# Designing a minibinder against a helix-turn-helix protein

The surface covered by this binder is mostly helical: a long, largely hydrophobic face near the target's C-terminus, together with a short stretch from earlier in the chain. The target is a helix-turn-helix DNA binding domain protein from Stormageddonvirus, and the binder has 71 residues in three helices. All structures and binding outcomes here are computed, not measured.

Target sequence: MTAPDQPISLERALQLRKAGATIPRLARMTQLPVNEFQGELAALLFDKHPGVDSDTALALEQLDALTAGLWPKVVAGDPSAVSQVLNVASRREVLLSKPQRRTPSQKLDSAVAELVARTRGTYGEADDEGIEQS

Starting binder: SSEREREKAREVKEIFELIENVMELLKEYPAEEAIEIAISIFNILFPISKGDPEFVEKLRKAHEYYLKELQ

Each candidate carries one or more substitutions in the binder and is compared with the parent, the best design so far. Only an improvement replaces the parent.

## 1. K8P+L45M+S49L+F55Y

K8P+L45M+S49L+F55Y is evaluated for its effect on binding, and the prediction is strongly unfavorable. In the parent, Lys8, Ser49 and Phe55, one from each helix, surround target Tyr123, while Leu45 lies against target Leu115, Val116 and Thr119. The candidate has no reliable pose. Proline may disrupt helix 1 and leucine may crowd the tyrosine, but these effects cannot be separated.

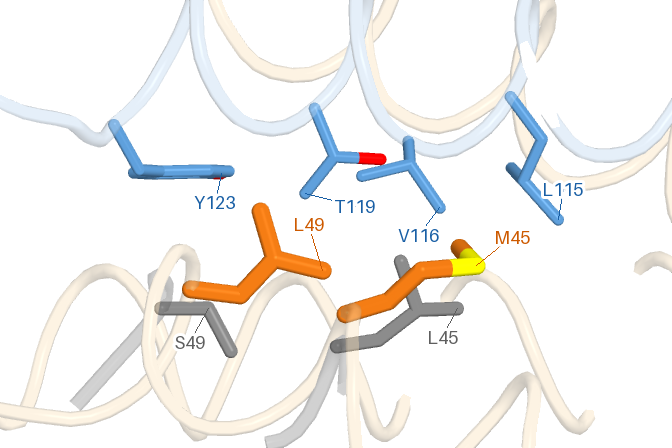
L45M and S49L on the parent's pose near target Leu115, Val116, Thr119 and Tyr123, with old side chains gray, new ones orange and target residues blue. Throughout, dashed lines are the polar contacts of just the one model drawn; the discussion ignores those that don't recur across predictions.

## 2. P47R

Once P47R is made, the binder is predicted to grip the target more tightly than the parent does. Pro47, in helix 2, has no lasting contact. Arginine reaches target Leu32 and forms salt bridges with target Glu36 and Glu40. Charge pairing probably outweighs the contacts lost elsewhere, from Leu45 to target Val116 and the Asp52 hydrogen bond to target Tyr123. Removing a helical proline may also help. This candidate becomes the parent.

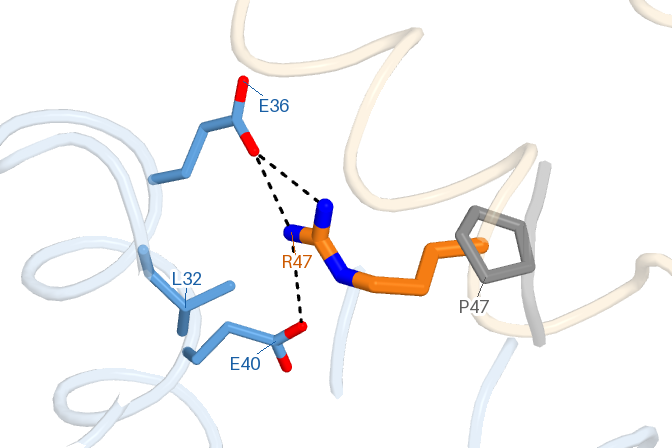
P47R beside target Leu32, Glu36 and Glu40.

## 3. R47K

Next comes R47K, which gives a predicted looser binder than the parent. Lysine keeps the salt bridge to target Glu36 but loses Glu40 and Leu32, and new packing by binder Ile15 and Ser40 does not compensate. Charge alone seems insufficient: arginine's broad guanidinium group can span neighboring carboxylates more readily than lysine's amine.

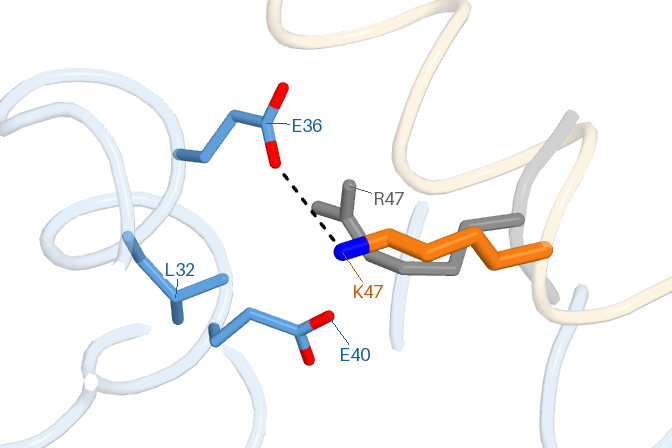
R47K with target Leu32, Glu36 and Glu40.

## 4. R47E

Owing to R47E, the modelled complex weakens. Glutamate makes none of arginine's contacts, and it is probably repelled by the target's acidic patch. The loss spreads along helix 2: Asn43 gives up its hydrogen bond to target Glu36, and Ile44 no longer touches target Glu36 or Glu40.

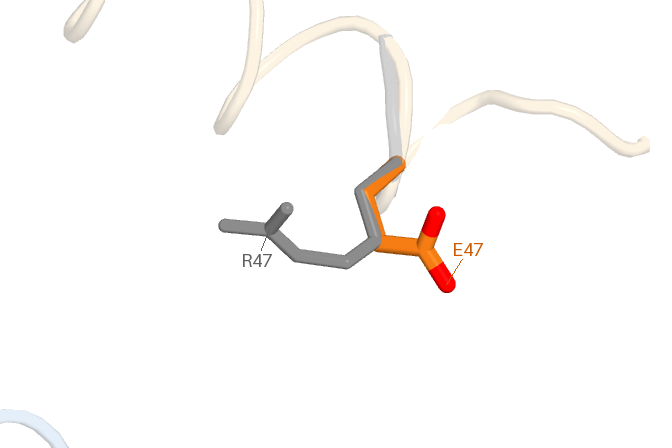
R47E, with the old binder laid onto the new pose and no target residue near enough to draw.

## 5. I39E

For I39E, the model expects binding to hold. Neither isoleucine nor glutamate at this helix 2 position makes a persistent contact with the target, which probably explains why so large a chemical change matters so little. The parent keeps Ile39.

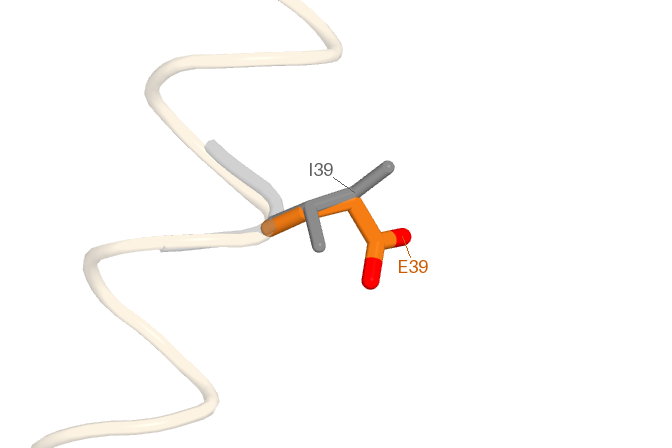
I39E, with no target residue near enough to draw.

## 6. Y29F+S40G

The predicted effect of Y29F+S40G on binding is unfavorable. Tyr29, in the loop after helix 1, rests on target Leu108, and phenylalanine extends that contact to Pro104 and Ser105. In helix 2, Ser40 grazes target Asn35 and Glu36, whereas glycine grazes only Glu36. The contacts do not explain the decline. Glycine's poor helix propensity is a possible cause, though it is not tested alone.

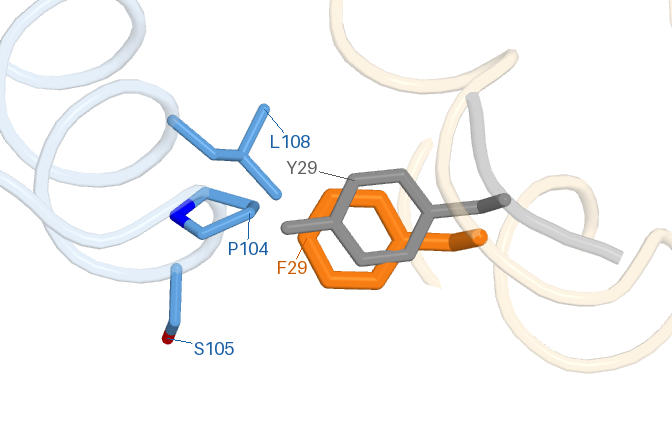
Y29F near target Pro104, Ser105 and Leu108.

## 7. L25W+L26A

With L25W+L26A in place, the binder is expected to hold the target more loosely than the parent does. Both leucines, at the end of helix 1, pack against target Leu108. Tryptophan keeps that contact and adds target Lys107, but alanine hardly reaches Leu108. Extra bulk at one position may be a poor replacement for close packing at the next.

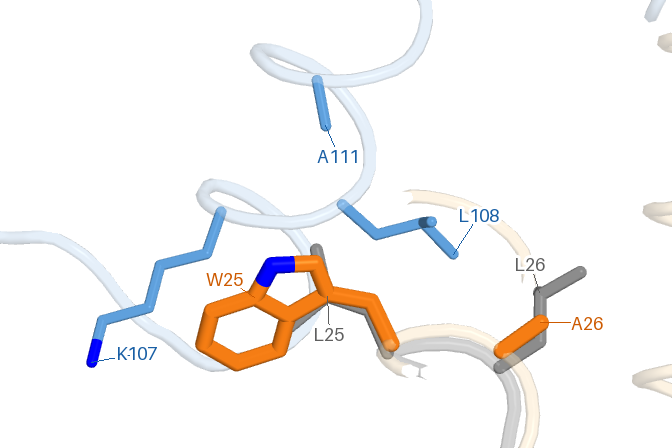
L25W and L26A with target Lys107, Leu108 and Ala111.

## 8. E14Q+L45F+R47K+D52S

The candidate E14Q+L45F+R47K+D52S is predicted to be a far looser binder than the parent. No dependable pose emerges. Glutamine removes the charge that pairs Glu14 with target Arg118, phenylalanine adds bulk where Leu45 meets target Leu115 and Thr119, and serine shortens loop residue Asp52 beside target Tyr123. R47K is unfavorable alone, but the larger loss suggests that other substitutions contribute.

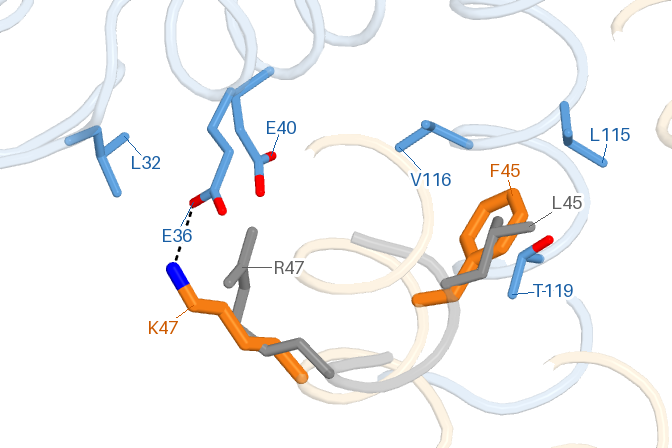
L45F and R47K near target Leu32, Glu36, Glu40, Leu115, Val116 and Thr119.

## 9. S40H

S40H weakens the computed complex. Serine's light touch on target Asn35 and Glu36 disappears, and histidine finds no stable partner. Binder Ile48 also loses target Tyr123, although Leu25 gains target Lys107. The ring may fit poorly here and nudge helix 2, but the contacts do not establish this.

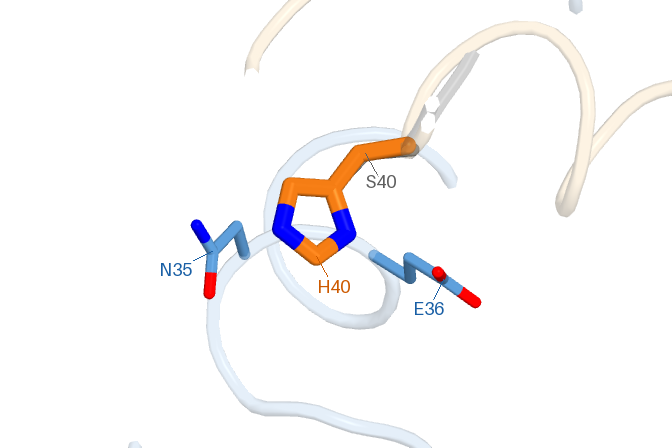
S40H near target Asn35 and Glu36.

## 10. K8F+I19G+I44A+R47Y

For K8F+I19G+I44A+R47Y, the model expects binding to fall sharply. It cannot place this candidate with confidence. In the parent, Lys8 touches target Tyr123, Ile19 touches target Leu115, and Ile44 spans target Glu36, Gly39, Glu40 and Val116. Shrinking both isoleucines probably hollows out the interface, while tyrosine removes the charge of Arg47.

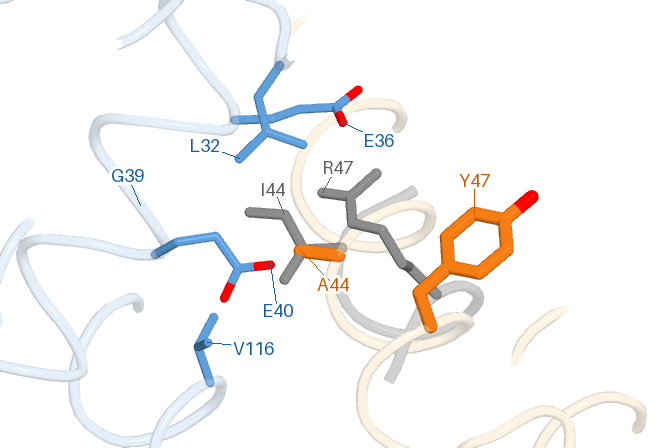
R47Y and I44A on the parent's pose, with target Leu32, Glu36, Gly39, Glu40 and Val116.

## 11. I19V+R47Y

On evaluating I19V+R47Y, the model returns an unfavorable prediction. Valine preserves the helix 1 contact with target Leu115. Tyr47, however, leaves the acidic patch for target Ala126, the binder shifts, and both Asn43 and Ile44 lose target Glu36. Given the other replacements of Arg47, the missing salt bridges are the likelier cause.

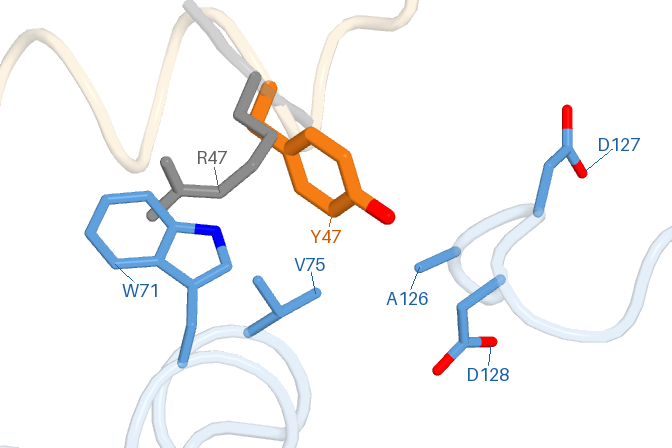
R47Y, with the old binder laid onto the new pose, near target Trp71, Val75, Ala126, Asp127 and Asp128.

## 12. K8R+E14K+L18F+N43V

Once K8R+E14K+L18F+N43V is made, the predicted grip is much looser than the parent's. No convincing pose remains. K8R is a conservative change beside target Tyr123, but E14K puts a positive charge opposite target Arg118. Phenylalanine enlarges Leu18, which nestles among target Glu114, Leu115 and Arg118, and valine cannot make Asn43's hydrogen bond to target Glu36. Several of these changes could contribute.

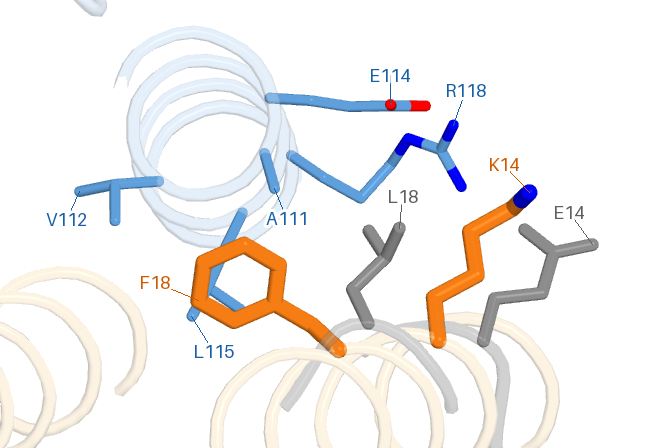
L18F and E14K on the parent's pose, with target Ala111, Val112, Glu114, Leu115 and Arg118.

## 13. E11M

E11M gives a binder predicted to be about as tight as the parent. Glu11, in helix 1, hydrogen-bonds to target Thr122, whereas methionine packs against it. Binder Asp52 also regains its hydrogen bond to target Tyr123. Threonine offers both a hydroxyl and a methyl group, so either kind of partner may serve. The parent is unchanged.

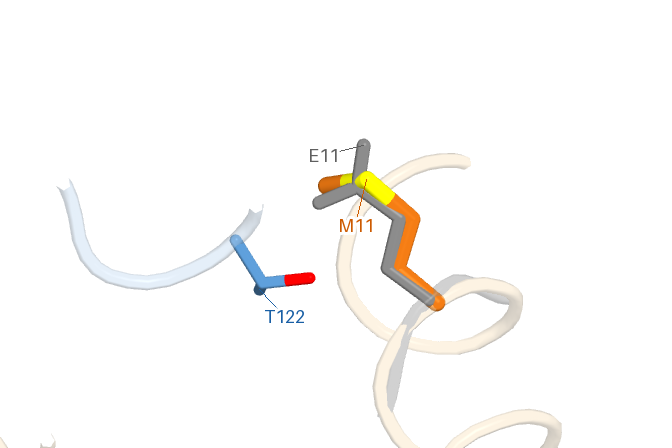
E11M beside target Thr122.

## 14. L45E

Owing to L45E, the modelled complex weakens greatly. Leu45 sits on target Leu115 and Thr119 at the heart of the interface, and with glutamate there the binder has no trustworthy pose. The likely reason is the cost of burying a carboxylate in largely nonpolar surroundings. Because the substitution stands alone, the loss can be assigned to this position.

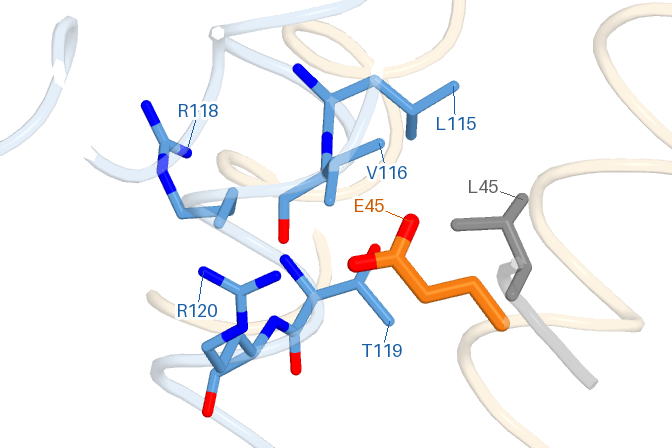
L45E on the parent's pose, among target Leu115, Val116, Arg118, Thr119 and Arg120.

## 15. I15T+S40N+R47V+S49F

For I15T+S40N+R47V+S49F, binding is expected to drop steeply. The pose is again unresolved. Threonine makes position 15 of helix 1 more polar where it meets target Thr119 and Thr122. Valine cannot form Arg47's salt bridges, and larger side chains replace the serines beside target Asn35 and Tyr123. Lost charge pairing and crowding are plausible causes, but no single substitution can be blamed.

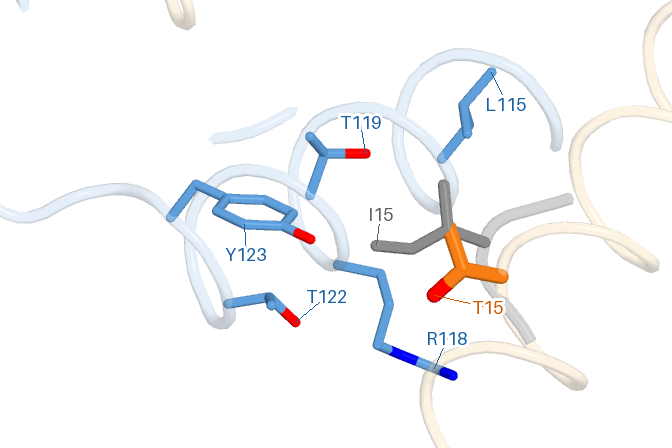
I15T on the parent's pose, near target Leu115, Arg118, Thr119, Thr122 and Tyr123.

## 16. E11S+F55W

The predicted effect of E11S+F55W on binding is neutral. Serine touches target Thr122 without glutamate's hydrogen bond, and tryptophan, in helix 3, packs on target Tyr123 as phenylalanine does. Binder Ile15 gains target Arg118 and Tyr123, while Ser49 loses Tyr123. The packing appears to be redistributed without net benefit, and the parent stands.

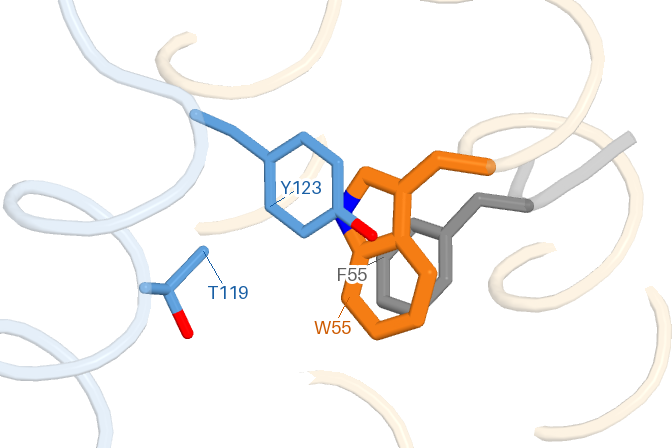
F55W with target Thr119 and Tyr123.

## 17. K8L+E11Q+I19V+Y29F

With K8L+E11Q+I19V+Y29F, the binder is predicted to grip more tightly than the parent does. Leu8 offers target Tyr123 a wholly nonpolar side chain. Gln11 keeps the hydrogen bond to target Thr122 and also packs against it. Val19 stays on target Leu115, and Phe29 reaches beyond target Leu108 to Pro104 and Ser105. Elsewhere, Leu25 meets target Lys107 and Asp52 hydrogen-bonds to target Tyr123.

Better packing at both ends of the interface may explain the gain, but the credit belongs to the group, which is carried forward whole. Notice that Y29F and I19V also appear in candidates 6 and 11: a set's outcome need not describe each member.

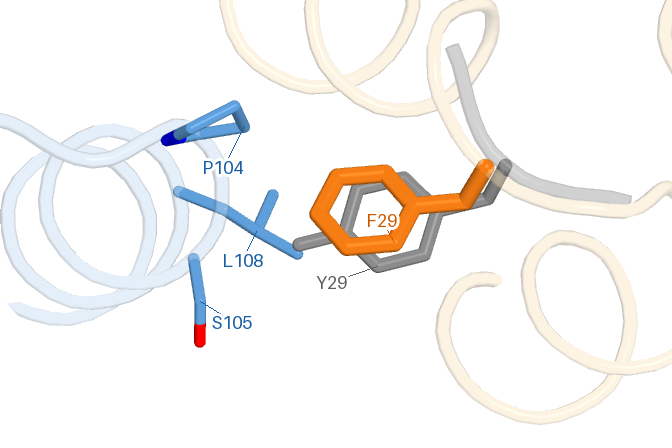
Y29F alongside target Pro104, Ser105 and Leu108.

## 18. I15S+I41V

The pair I15S+I41V yields a predicted tighter binder than the parent. Ile15 packs on target Thr119 and Thr122, whereas serine hydrogen-bonds to Thr119. Val41, in helix 2, retains isoleucine's contact with target Val112, and binder Phe55 now reaches target Thr119. Smaller side chains may let the helices settle closer while satisfying the threonine's hydroxyl. Neither substitution is tested alone, and both are kept.

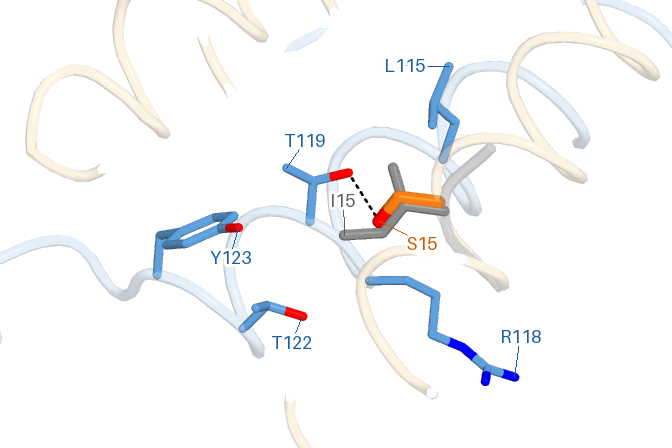
I15S among target Leu115, Arg118, Thr119, Thr122 and Tyr123.

## The resulting design

Candidate 18 is the best overall, carrying K8L+E11Q+I15S+I19V+Y29F+I41V+P47R. It is predicted to bind far better than the starting design, with a confidently modelled interface.

Final binder: SSERERELARQVKESFELVENVMELLKEFPAEEAIEIAISVFNILFRISKGDPEFVEKLRKAHEYYLKELQ

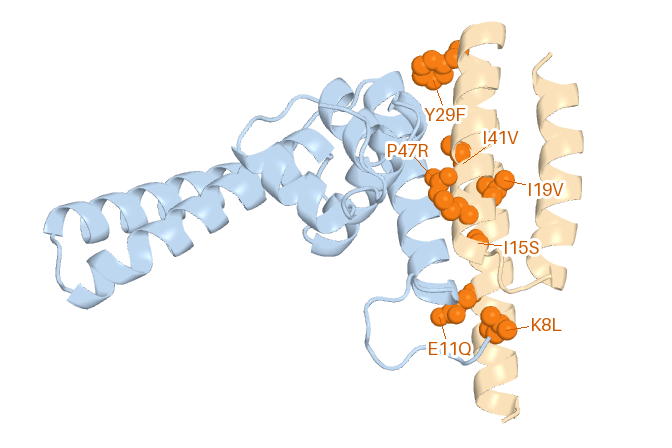
The whole final complex, with the target pale blue, the binder pale orange and side chains that differ from the start as orange spheres.

## What this target wants from a binder

The predictions favor a continuous nonpolar surface along target Leu108, Val112, Leu115 and Val116. Binder Leu18, Val19, Val22, Leu25, Leu26, Phe29, Ile37, Val41, Ile44 and Leu45 supply it, mostly with medium-sized aliphatic side chains. Leu8, Ile48, Ser49, Asp52 and Phe55 then enclose target Tyr123.

Around this core, the predictions favor matched polar groups. The clearest is Arg47 facing target Glu36 and Glu40, where even lysine falls short. The best design also pairs Glu14 with target Arg118, Asn43 with target Glu36 and Ser15 with target Thr119, although their separate contributions are untested. Binder position 11 tolerates polar or nonpolar side chains, and position 39 accepts a charge.

The predictions argue against a negative charge at binder position 45, the loss of Arg47, and histidine in place of Ser40. On weaker evidence from combined substitutions, they also discourage cutting core side chains down to alanine or glycine, enlarging Leu18 or Ser49, and removing or reversing the charge of Glu14.